Side-chain replacements in a nanobody against a DUF2185 protein

The target was a DUF2185 domain-containing protein from Bacteroidota, possibly a single domain of it.

Target sequence: MEFKFRDTKDKAVFTCNHVLKDGHPVLSVTHDSDGDWQFLCGKNSHTEEDAKIISLENAVALDPTVNQLFEMPVGVRAERKAIGEKWNPFRIG

Starting nanobody (VHH, 120 residues): EVQLVESGGGLVQPGGSLTLSCAASGSTFGIKDMAWYRQAPGKKRELVAGINDDGDIGYMDSVKGRFTISRDNAKNSVYLQMNSLRAEDTAVYYCAALDGRAPPGRFDYWGQGTLVTVSS

Modelled complex:
């Protein structure tokens, strides 16, 4: 499995149960101002959904297409409509 | 409701080791993620290490290879083994637990913290 991120493989990151348990593709990736990564399904904002801590290596294993975002700087979120579609990055703060 | 009590903090020389413990009591059956956060004076609270209910583990980059999180479900406890301590590790360390729904980075329960001082 290819791993392109410069962060360590066991870096703590966040996902949601839709991605982790239900097999939903990752449609929203955030690299927040604190340096944390979030790999989310993109539904329902997740303000009311349970988040999950996982390793960055596990996040990449769940959806290797997130490797495309390995250089995305802090303060940026990328979204796409479906797996295989182009990521649309934008600044979040 | 869940109560978290940290212990094991103290004063240690650079290069030294400490083990932090966090005991959960109360209605602990539904606890999902547990984590250690730390906060140094004048800085934001930061995630140090986390472990989810499937046993997956993650760390902040600066503690990789030095800190180890572990969980003992029989004792309702989580631990942080801290080796090769540095002055930059000086902070109040907080145990956190999640048993409900929350946005990423929010936890339902927090301990009161235990102070770790690494003095050169």
């Amino acid at each position: 499995m290819e791993f392109k991120f410069r962060d360590t493989k066991d870096k703590a990151v966040f996902t949601c149960n839709h991605v982790l348990k239900d097999g939903h593709p990752v449609l929203s990736v955030t690299h927040d101002s604190d340096g944390d990564w979030q790999f989310l399904c993109g539904k329902n904002s997740h303000t009311e959904e349970d988040a999950k801590i996982i390793s960055l290596e596990n996040a990449v294993a769940l959806d290797p297409t997130v490797n495309q975002l390995f250089e995305m700087p802090v303060g940026v979120r990328a979204e796409r409509k479906a797996i295989g579609e182009k990521w649309n990055p934008f600044r979040i703060g | 409701e869940v109560q978290l009590v940290e212990s094991g903090g103290g004063l240690v020389q650079p290069g030294g080791s400490l083990t932090l413990s966090c005991a959960a009591s109360g209605s602990t059956f539904g606890i999902k993620d547990m984590a250690w956060y730390r906060q140094a004076p004048g800085k934001k609270r930061e995630l140090v290490a986390g472990i989810n209910d499937d046993g997956d583990i993650g760390y902040m980059d600066s503690v990789k290879g030095r800190f180890t999180i572990s969980r003992d479900n029989a004792k309702n406890s989580v631990y942080l083994q801290m080796n090769s301590l540095r002055a930059e590790d000086t902070a109040v360390y907080y145990c956190a637990a999640l048993d409900g729904r929350a946005p990423p980075g929010r936890f339902d329960y927090w301990g009161q913290g235990t102070l770790v001082t690494v003095s050169s």

The site centred on target strands offering backbone hydrogen bonds and nonpolar side chains, including Phe14, Leu40, Ala51, Ile53 and Ile54. Charged target residues lay alongside, among them Lys21, Lys52 and the acidic run from Glu48 to Asp50. The nanobody met this surface with its three binding loops (CDR1 to CDR3) and part of its framework.

All structures and binding changes described here were computed predictions, not experimental observations. Each variant was made by replacing residues in the incumbent, the best nanobody so far. Numbering is sequential along each chain and follows no antibody scheme.

1. Given Pro103→Asn and Pro104→Phe in CDR3, predicted binding dropped. Pro103 had rested against target Thr47, and Pro104 among target Phe14, Gln38, Leu40 and Ala51. The variant could not be placed reliably on the target. Proline restricts the backbone, so losing both may have loosened the loop.

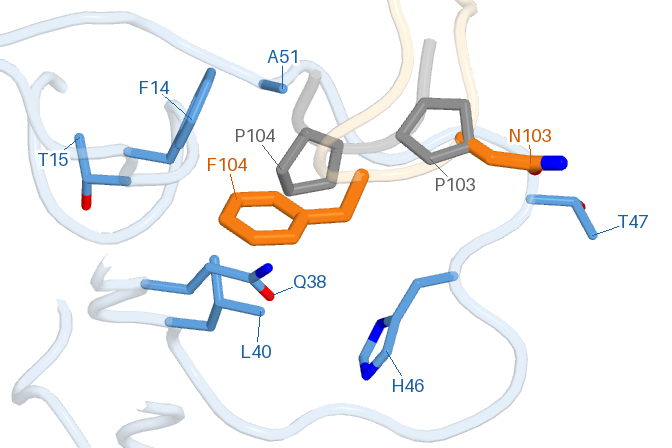
Pro103→Asn and Pro104→Phe near target Phe14, Leu40 and Thr47, with old side chains gray, new ones orange and target residues blue. These views use one predicted model apiece and draw its polar contacts as dashes; some don't hold up in repeat predictions, and the text doesn't count them.

2. For the variant combining Gly50→Leu, Asn52→Val and Pro104→Phe, computed affinity was far lower than the incumbent's. In CDR2, Gly50 had grazed target Ile53, and Asn52 had hydrogen-bonded to that residue's backbone, which a valine side chain cannot do. No dependable complex emerged, and the lost bond could not be separated from the added bulk.

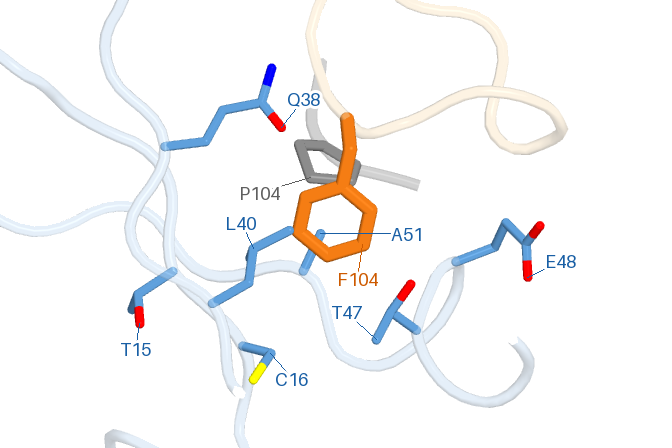
Pro104→Phe near target Gln38, Leu40 and Ala51.

3. With Asp56→Glu, Leu98→Met and Arg101→Lys in place, modelled binding was stronger, and this variant became the incumbent. The longer Glu56 kept aspartate's contacts with target Ile54, Ser55 and Asn58, adding a hydrogen bond to the Ser55 side chain and packing against Asn58. In CDR3, Met98 settled against target Ala51, which leucine had only brushed. These gains apparently outweighed the losses: Lys101 gave up arginine's contacts with the acidic run, binder Ala102 lost its backbone hydrogen bonds, and Pro104 left target Phe14.

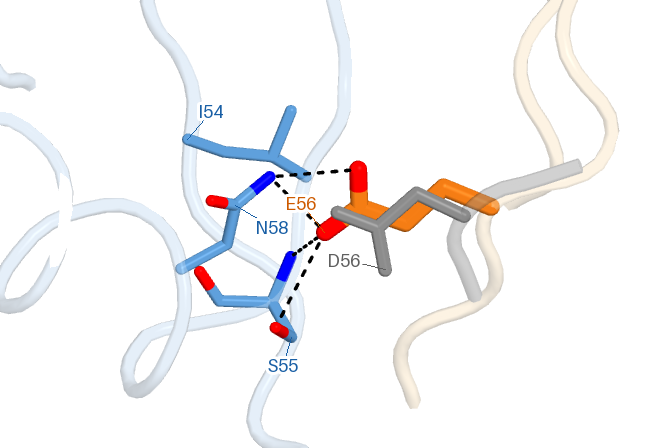
Asp56→Glu beside target Ile54, Ser55 and Asn58.

4. According to the prediction, Gly100→Arg, Lys101→Leu and Phe107→Leu made the nanobody much worse at holding the target. Gly100 had skirted the acidic run, Lys101 had lacked a steady partner, and Phe107 had lain against target Phe14 and Ile53. The new binding geometry was uncertain. Although arginine complements acidic residues, CDR3 may have needed glycine's flexibility or the aromatic ring more.

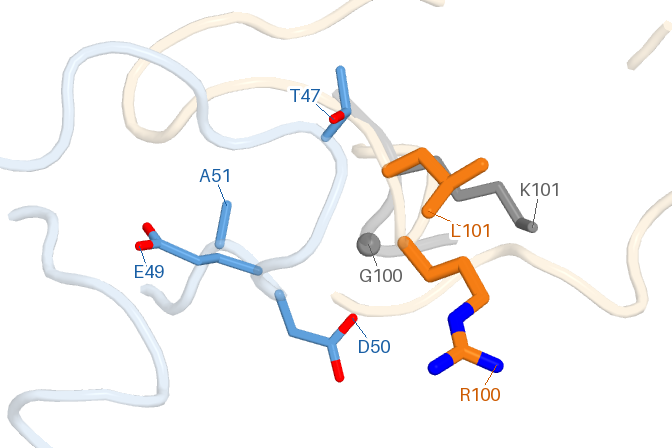
Gly100→Arg and Lys101→Leu near target Thr47, Glu49 and Asp50.

5. On the reversions Glu56→Asp and Met98→Leu, predicted binding went down sharply. Leu98 still packed against target Ala51, but Asp56 lost the bond to the target's Ser55 side chain and the packing against Asn58, pointing to reach at position 56 as the likelier cause. Only Arg101→Lys remained from variant 3, so that replacement alone did not account for the earlier gain.

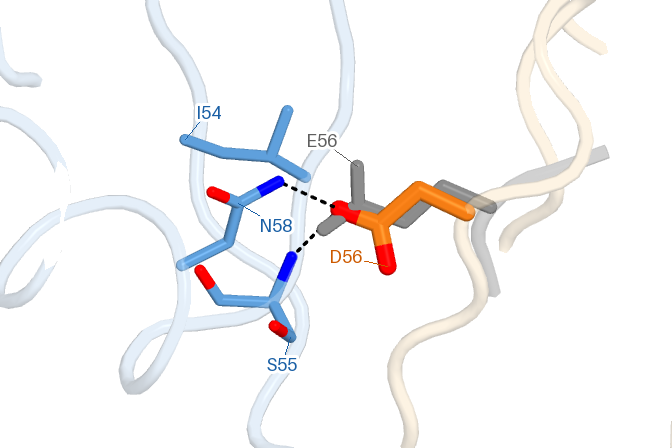
Glu56→Asp beside target Ile54, Ser55 and Asn58.

6. The pair Asp54→Trp and Phe107→Met seemed to hurt modelled binding. Position 54 in CDR2 exchanged a salt bridge with target Lys21 for packing against target Leu20 and Lys52, while Met107 scarcely reached target Phe14 and Ile53. The new packing, including some by Met98, apparently did not repay the lost charge pair and ring.

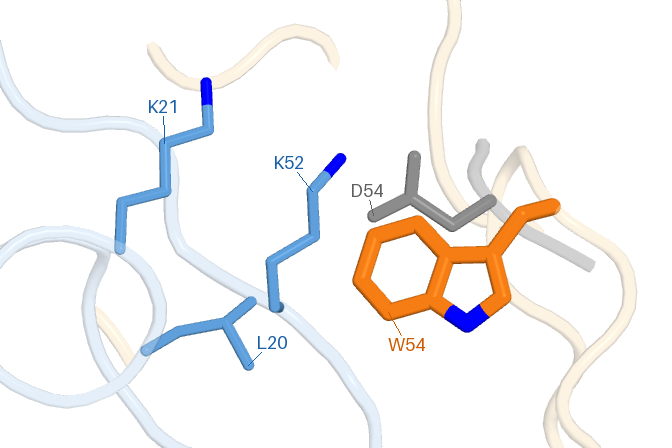
Asp54→Trp near target Leu20, Lys21 and Lys52.

7. Given Asn52→Met and Glu56→Leu, expected binding fell steeply. Both replacements removed side chains that had hydrogen-bonded to the target backbone, at Ile53 and Ser55 respectively, and no trustworthy arrangement was found. Such bonds probably helped align CDR2, though neither replacement was tested alone.

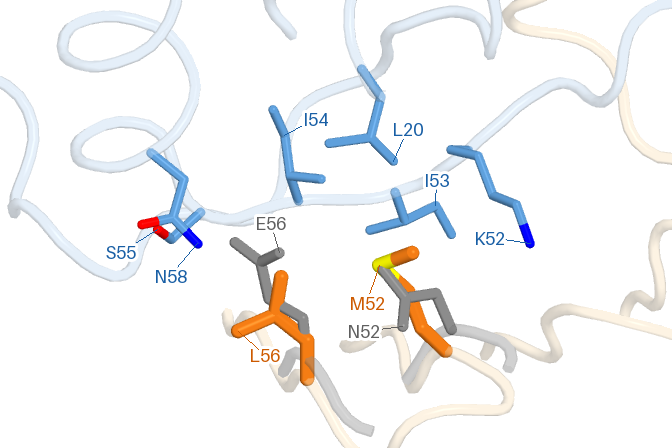
Asn52→Met and Glu56→Leu near target Ile53, Ile54, Ser55 and Asn58.

8. For Glu56→Thr with Pro104→Val, computed affinity was far lower than the incumbent's. The complex was too uncertain to read new contacts from. Threonine was probably too short to reproduce glutamate's bonds to target Ser55 and Asn58, and valine lacked the ring that had fitted against target Leu40 and Ala51.

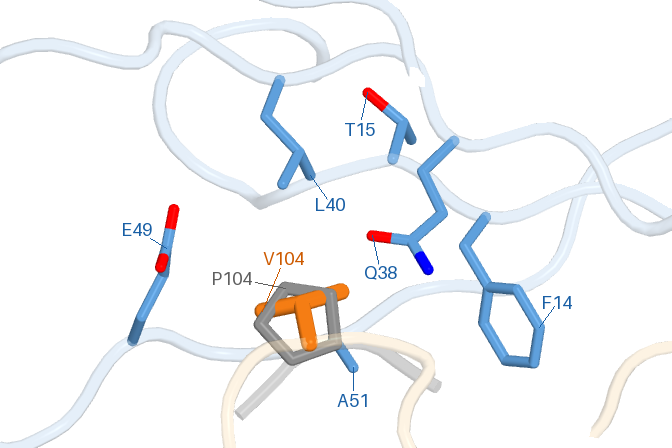
Pro104→Val near target Phe14, Gln38, Leu40 and Ala51.

9. With Lys32→Tyr in CDR1 and Ile57→Thr in CDR2, predicted binding was stronger than the incumbent's, and both were carried forward. Lys32 had already lost its original salt bridge to target Asp50, and tyrosine found no lasting partner either. Position 57 stayed at the margin, near target Ser55. Met98 gained packing against target Lys52 and Ile53, but the replaced residues' own contacts did not explain the improvement.

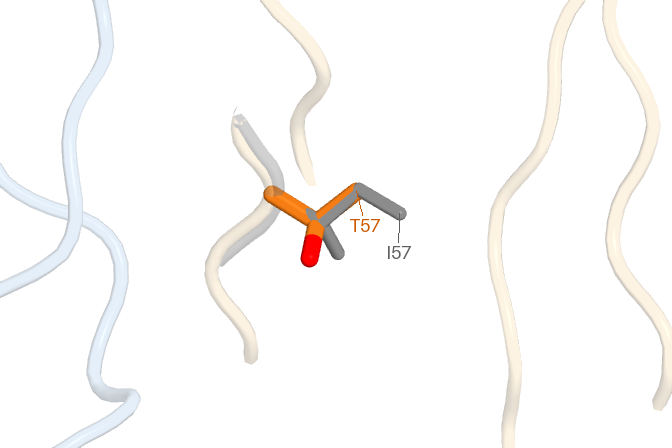
Ile57→Thr, with no target residue close enough to be drawn.

10. According to the prediction, Asp53→Arg and Phe107→Thr left the nanobody much worse at holding the target. Asp53 in CDR2 had formed a salt bridge with target Lys52, so arginine presumably turned attraction into repulsion. Threonine also offered far less surface to target Phe14 and Ile53. No reliable structure was available to distinguish these effects.

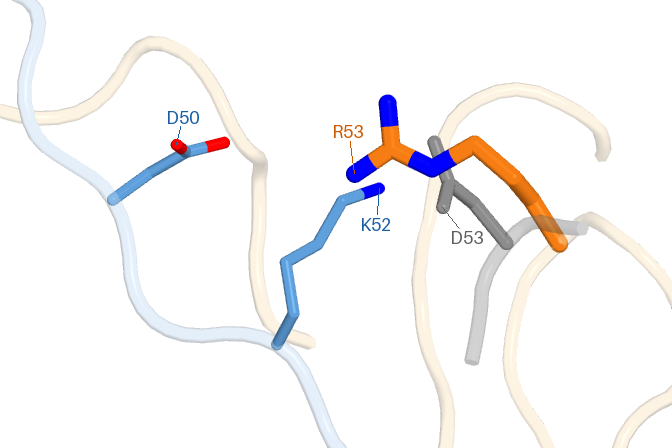
Asp53→Arg near target Asp50 and Lys52.

11. On introducing Asp53→Ser, Glu56→Asp and Phe107→His, computed binding went down greatly. The variant removed the charge facing target Lys52, shortened the side chain reaching target Ser55, and made the ring beside target Phe14 and Ile53 more polar. Its placement was doubtful, and any of the three could have contributed.

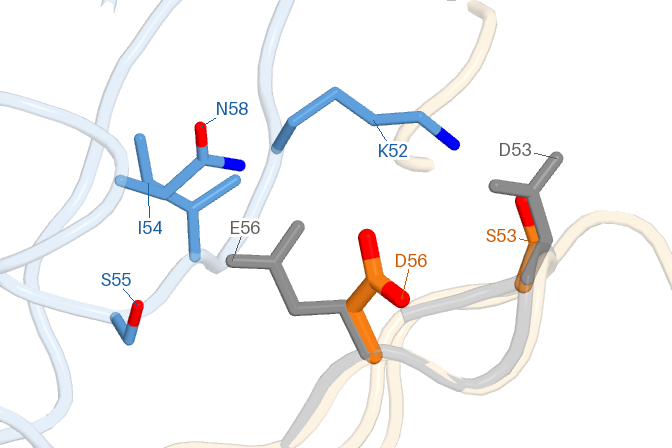
Glu56→Asp and Asp53→Ser near target Lys52, Ser55 and Asn58, with the variant laid onto the earlier design's pose.

12. Together, Asp33→Ile, Gly50→Tyr and Gly105→Leu seemed to hurt predicted binding badly. Ile33 in CDR1 still packed against the target but lost aspartate's salt bridge to Lys52 and hydrogen bond to the Ile53 backbone. Tyr50 met target Ala12 and Ile53, while Leu105 in CDR3 met target Phe14, Gln38 and Ala51. The nanobody shifted, perhaps to accommodate the bulk, and Glu56 lost its hold on target Ile54 and the Ser55 backbone, while framework Leu47 left target Phe14.

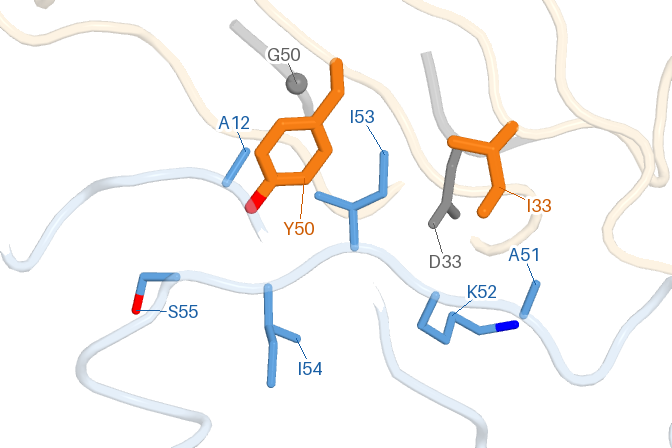
Asp33→Ile and Gly50→Tyr near target Ala12, Lys52 and Ile53.

13. Given Gly50→Ile and Gly100→Trp, modelled binding dropped steeply. The glycines had lightly touched target Ile53 and the target stretch from Thr47 to Ala51, respectively. No convincing complex resulted, which suggested that at least one position needed the clearance or backbone freedom that glycine provides.

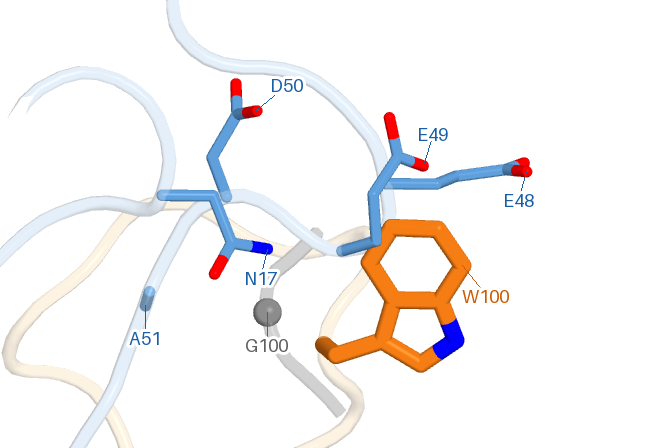
Gly100→Trp near target Glu48, Glu49 and Asp50, with the variant laid onto the earlier design's pose.

14. For Asn52→Ser, Asp54→Ala and Gly58→Asp, expected affinity was far lower than the incumbent's. The orientation on the target was unresolved. Serine may have fallen short of the target's Ile53 backbone, alanine could not pair with target Lys21, and Asp58 would have brought negative charge near target Asp10.

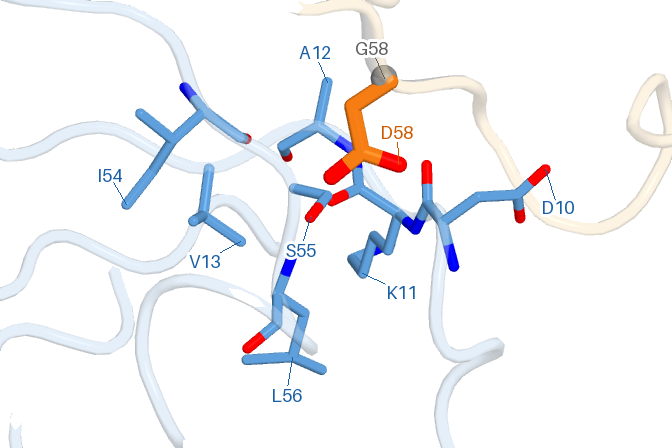
Gly58→Asp near target Asp10, Lys11 and Ala12, with the variant laid onto the earlier design's pose.

15. With Ile51→Val, Asp54→Ser and Gly105→Arg in place, predicted binding was much weaker than the incumbent's. None of the new residues kept a consistent contact with the target. Ile51 and Gly105 had made only glancing contacts, so the clearest loss, and a plausible cause, was Asp54's salt bridge to target Lys21.

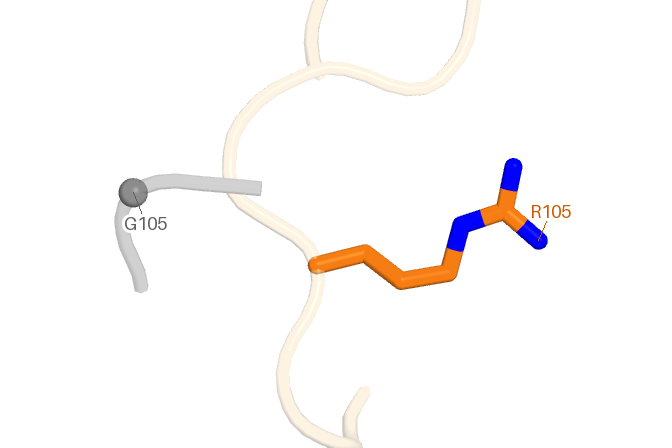
Gly105→Arg, with the old binder laid onto the new pose and no target residue close enough to be drawn.

16. According to the prediction, Gly50→Glu, Ile51→Leu and Gly105→Ile made the nanobody far worse at holding the target. The old residues had only skimmed target Ile53 or Phe14, and the variant had no well-defined placement. As in every variant that enlarged Gly50, crowding was a possible cause, here perhaps compounded by burying a charge.

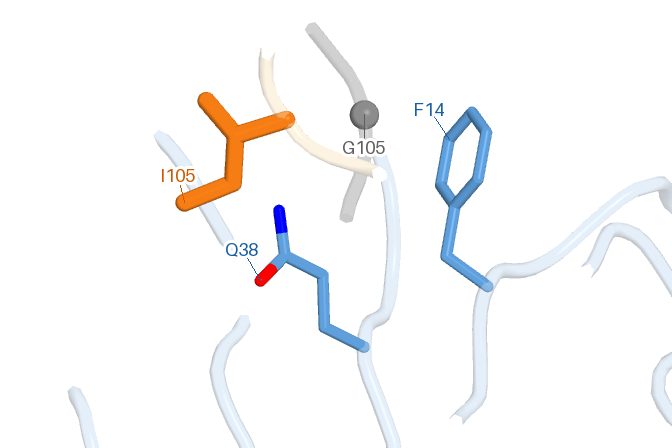
Gly105→Ile near target Phe14 and Gln38, with the variant laid onto the earlier design's pose.

17. On introducing Asp33→Tyr, Asp53→Glu and Gly105→Trp, computed binding stayed about level, and the incumbent was retained. The nanobody sat differently on the target. Both aspartates' salt bridges to target Lys52 disappeared, Tyr33 met target Phe14 and Glu48, and Glu53 approached the like-charged target Glu49. Trp105 spread across a patch including target Phe14, Cys16, Gln38 and Leu40, which may have offset the losses.

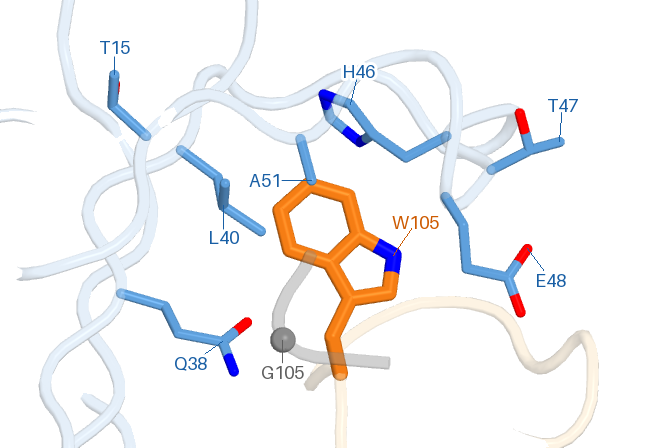
Gly105→Trp near target Gln38, Leu40, Thr47 and Ala51.

18. The pair Asp33→Gln and Glu56→Phe seemed to help predicted binding, and this variant became the incumbent. Gln33 gave up the salt bridge to target Lys52 but hydrogen-bonded to the target backbone at Ala51 as well as Ile53. Phe56 traded hydrogen bonds for packing that extended from target Ile54 and Asn58 to Leu20, a largely nonpolar surface suited to a ring. Pro104 regained target Phe14 and Gln38, while Met98 and Phe107 lost some packing. Neither replacement could be credited alone.

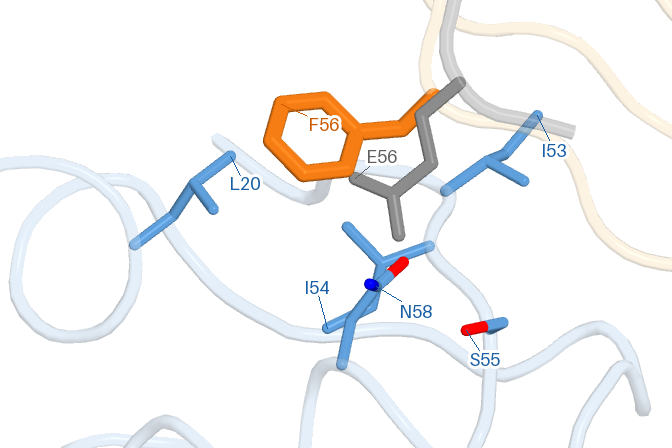
Glu56→Phe beside target Leu20, Ile54 and Asn58.

Variant 18 was the best design overall, with a confidently modelled interface and far better predicted binding than the starting nanobody. Relative to the start, it carried Lys32→Tyr, Asp33→Gln, Asp56→Phe, Ile57→Thr, Leu98→Met and Arg101→Lys.

Final sequence: EVQLVESGGGLVQPGGSLTLSCAASGSTFGIYQMAWYRQAPGKKRELVAGINDDGFTGYMDSVKGRFTISRDNAKNSVYLQMNSLRAEDTAVYYCAAMDGKAPPGRFDYWGQGTLVTVSS

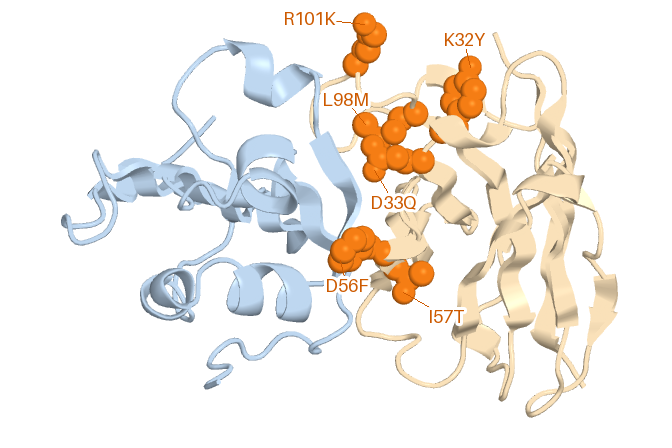
The whole final complex, with the target pale blue, the binder pale orange and side chains that differ from the start as orange spheres.

The predictions favored a binder that hydrogen-bonded to the target's strand backbone, through polar side chains at binder positions 33 and 52 and the main chain of Tyr59. They favored aspartates at binder positions 53 and 54, facing target Lys52 and Lys21, while framework Lys44 and Asp61, never varied, paired with target Asp34 and Lys11. Binder position 56 did best with reach, from glutamate's hydrogen bonds or phenylalanine's broad packing. In CDR3, Pro104 covered the patch around target Phe14 and Leu40, and Phe107 covered target Ile53.

The predictions disfavored enlarging binder Gly50 or Gly100, removing the acidic charge at 53 or 54, and replacing Asn52, Pro104 or Phe107. Bulk at binder position 105 at best broke even, in a different binding arrangement. Because every variant combined replacements, these preferences were inferred from recurring patterns.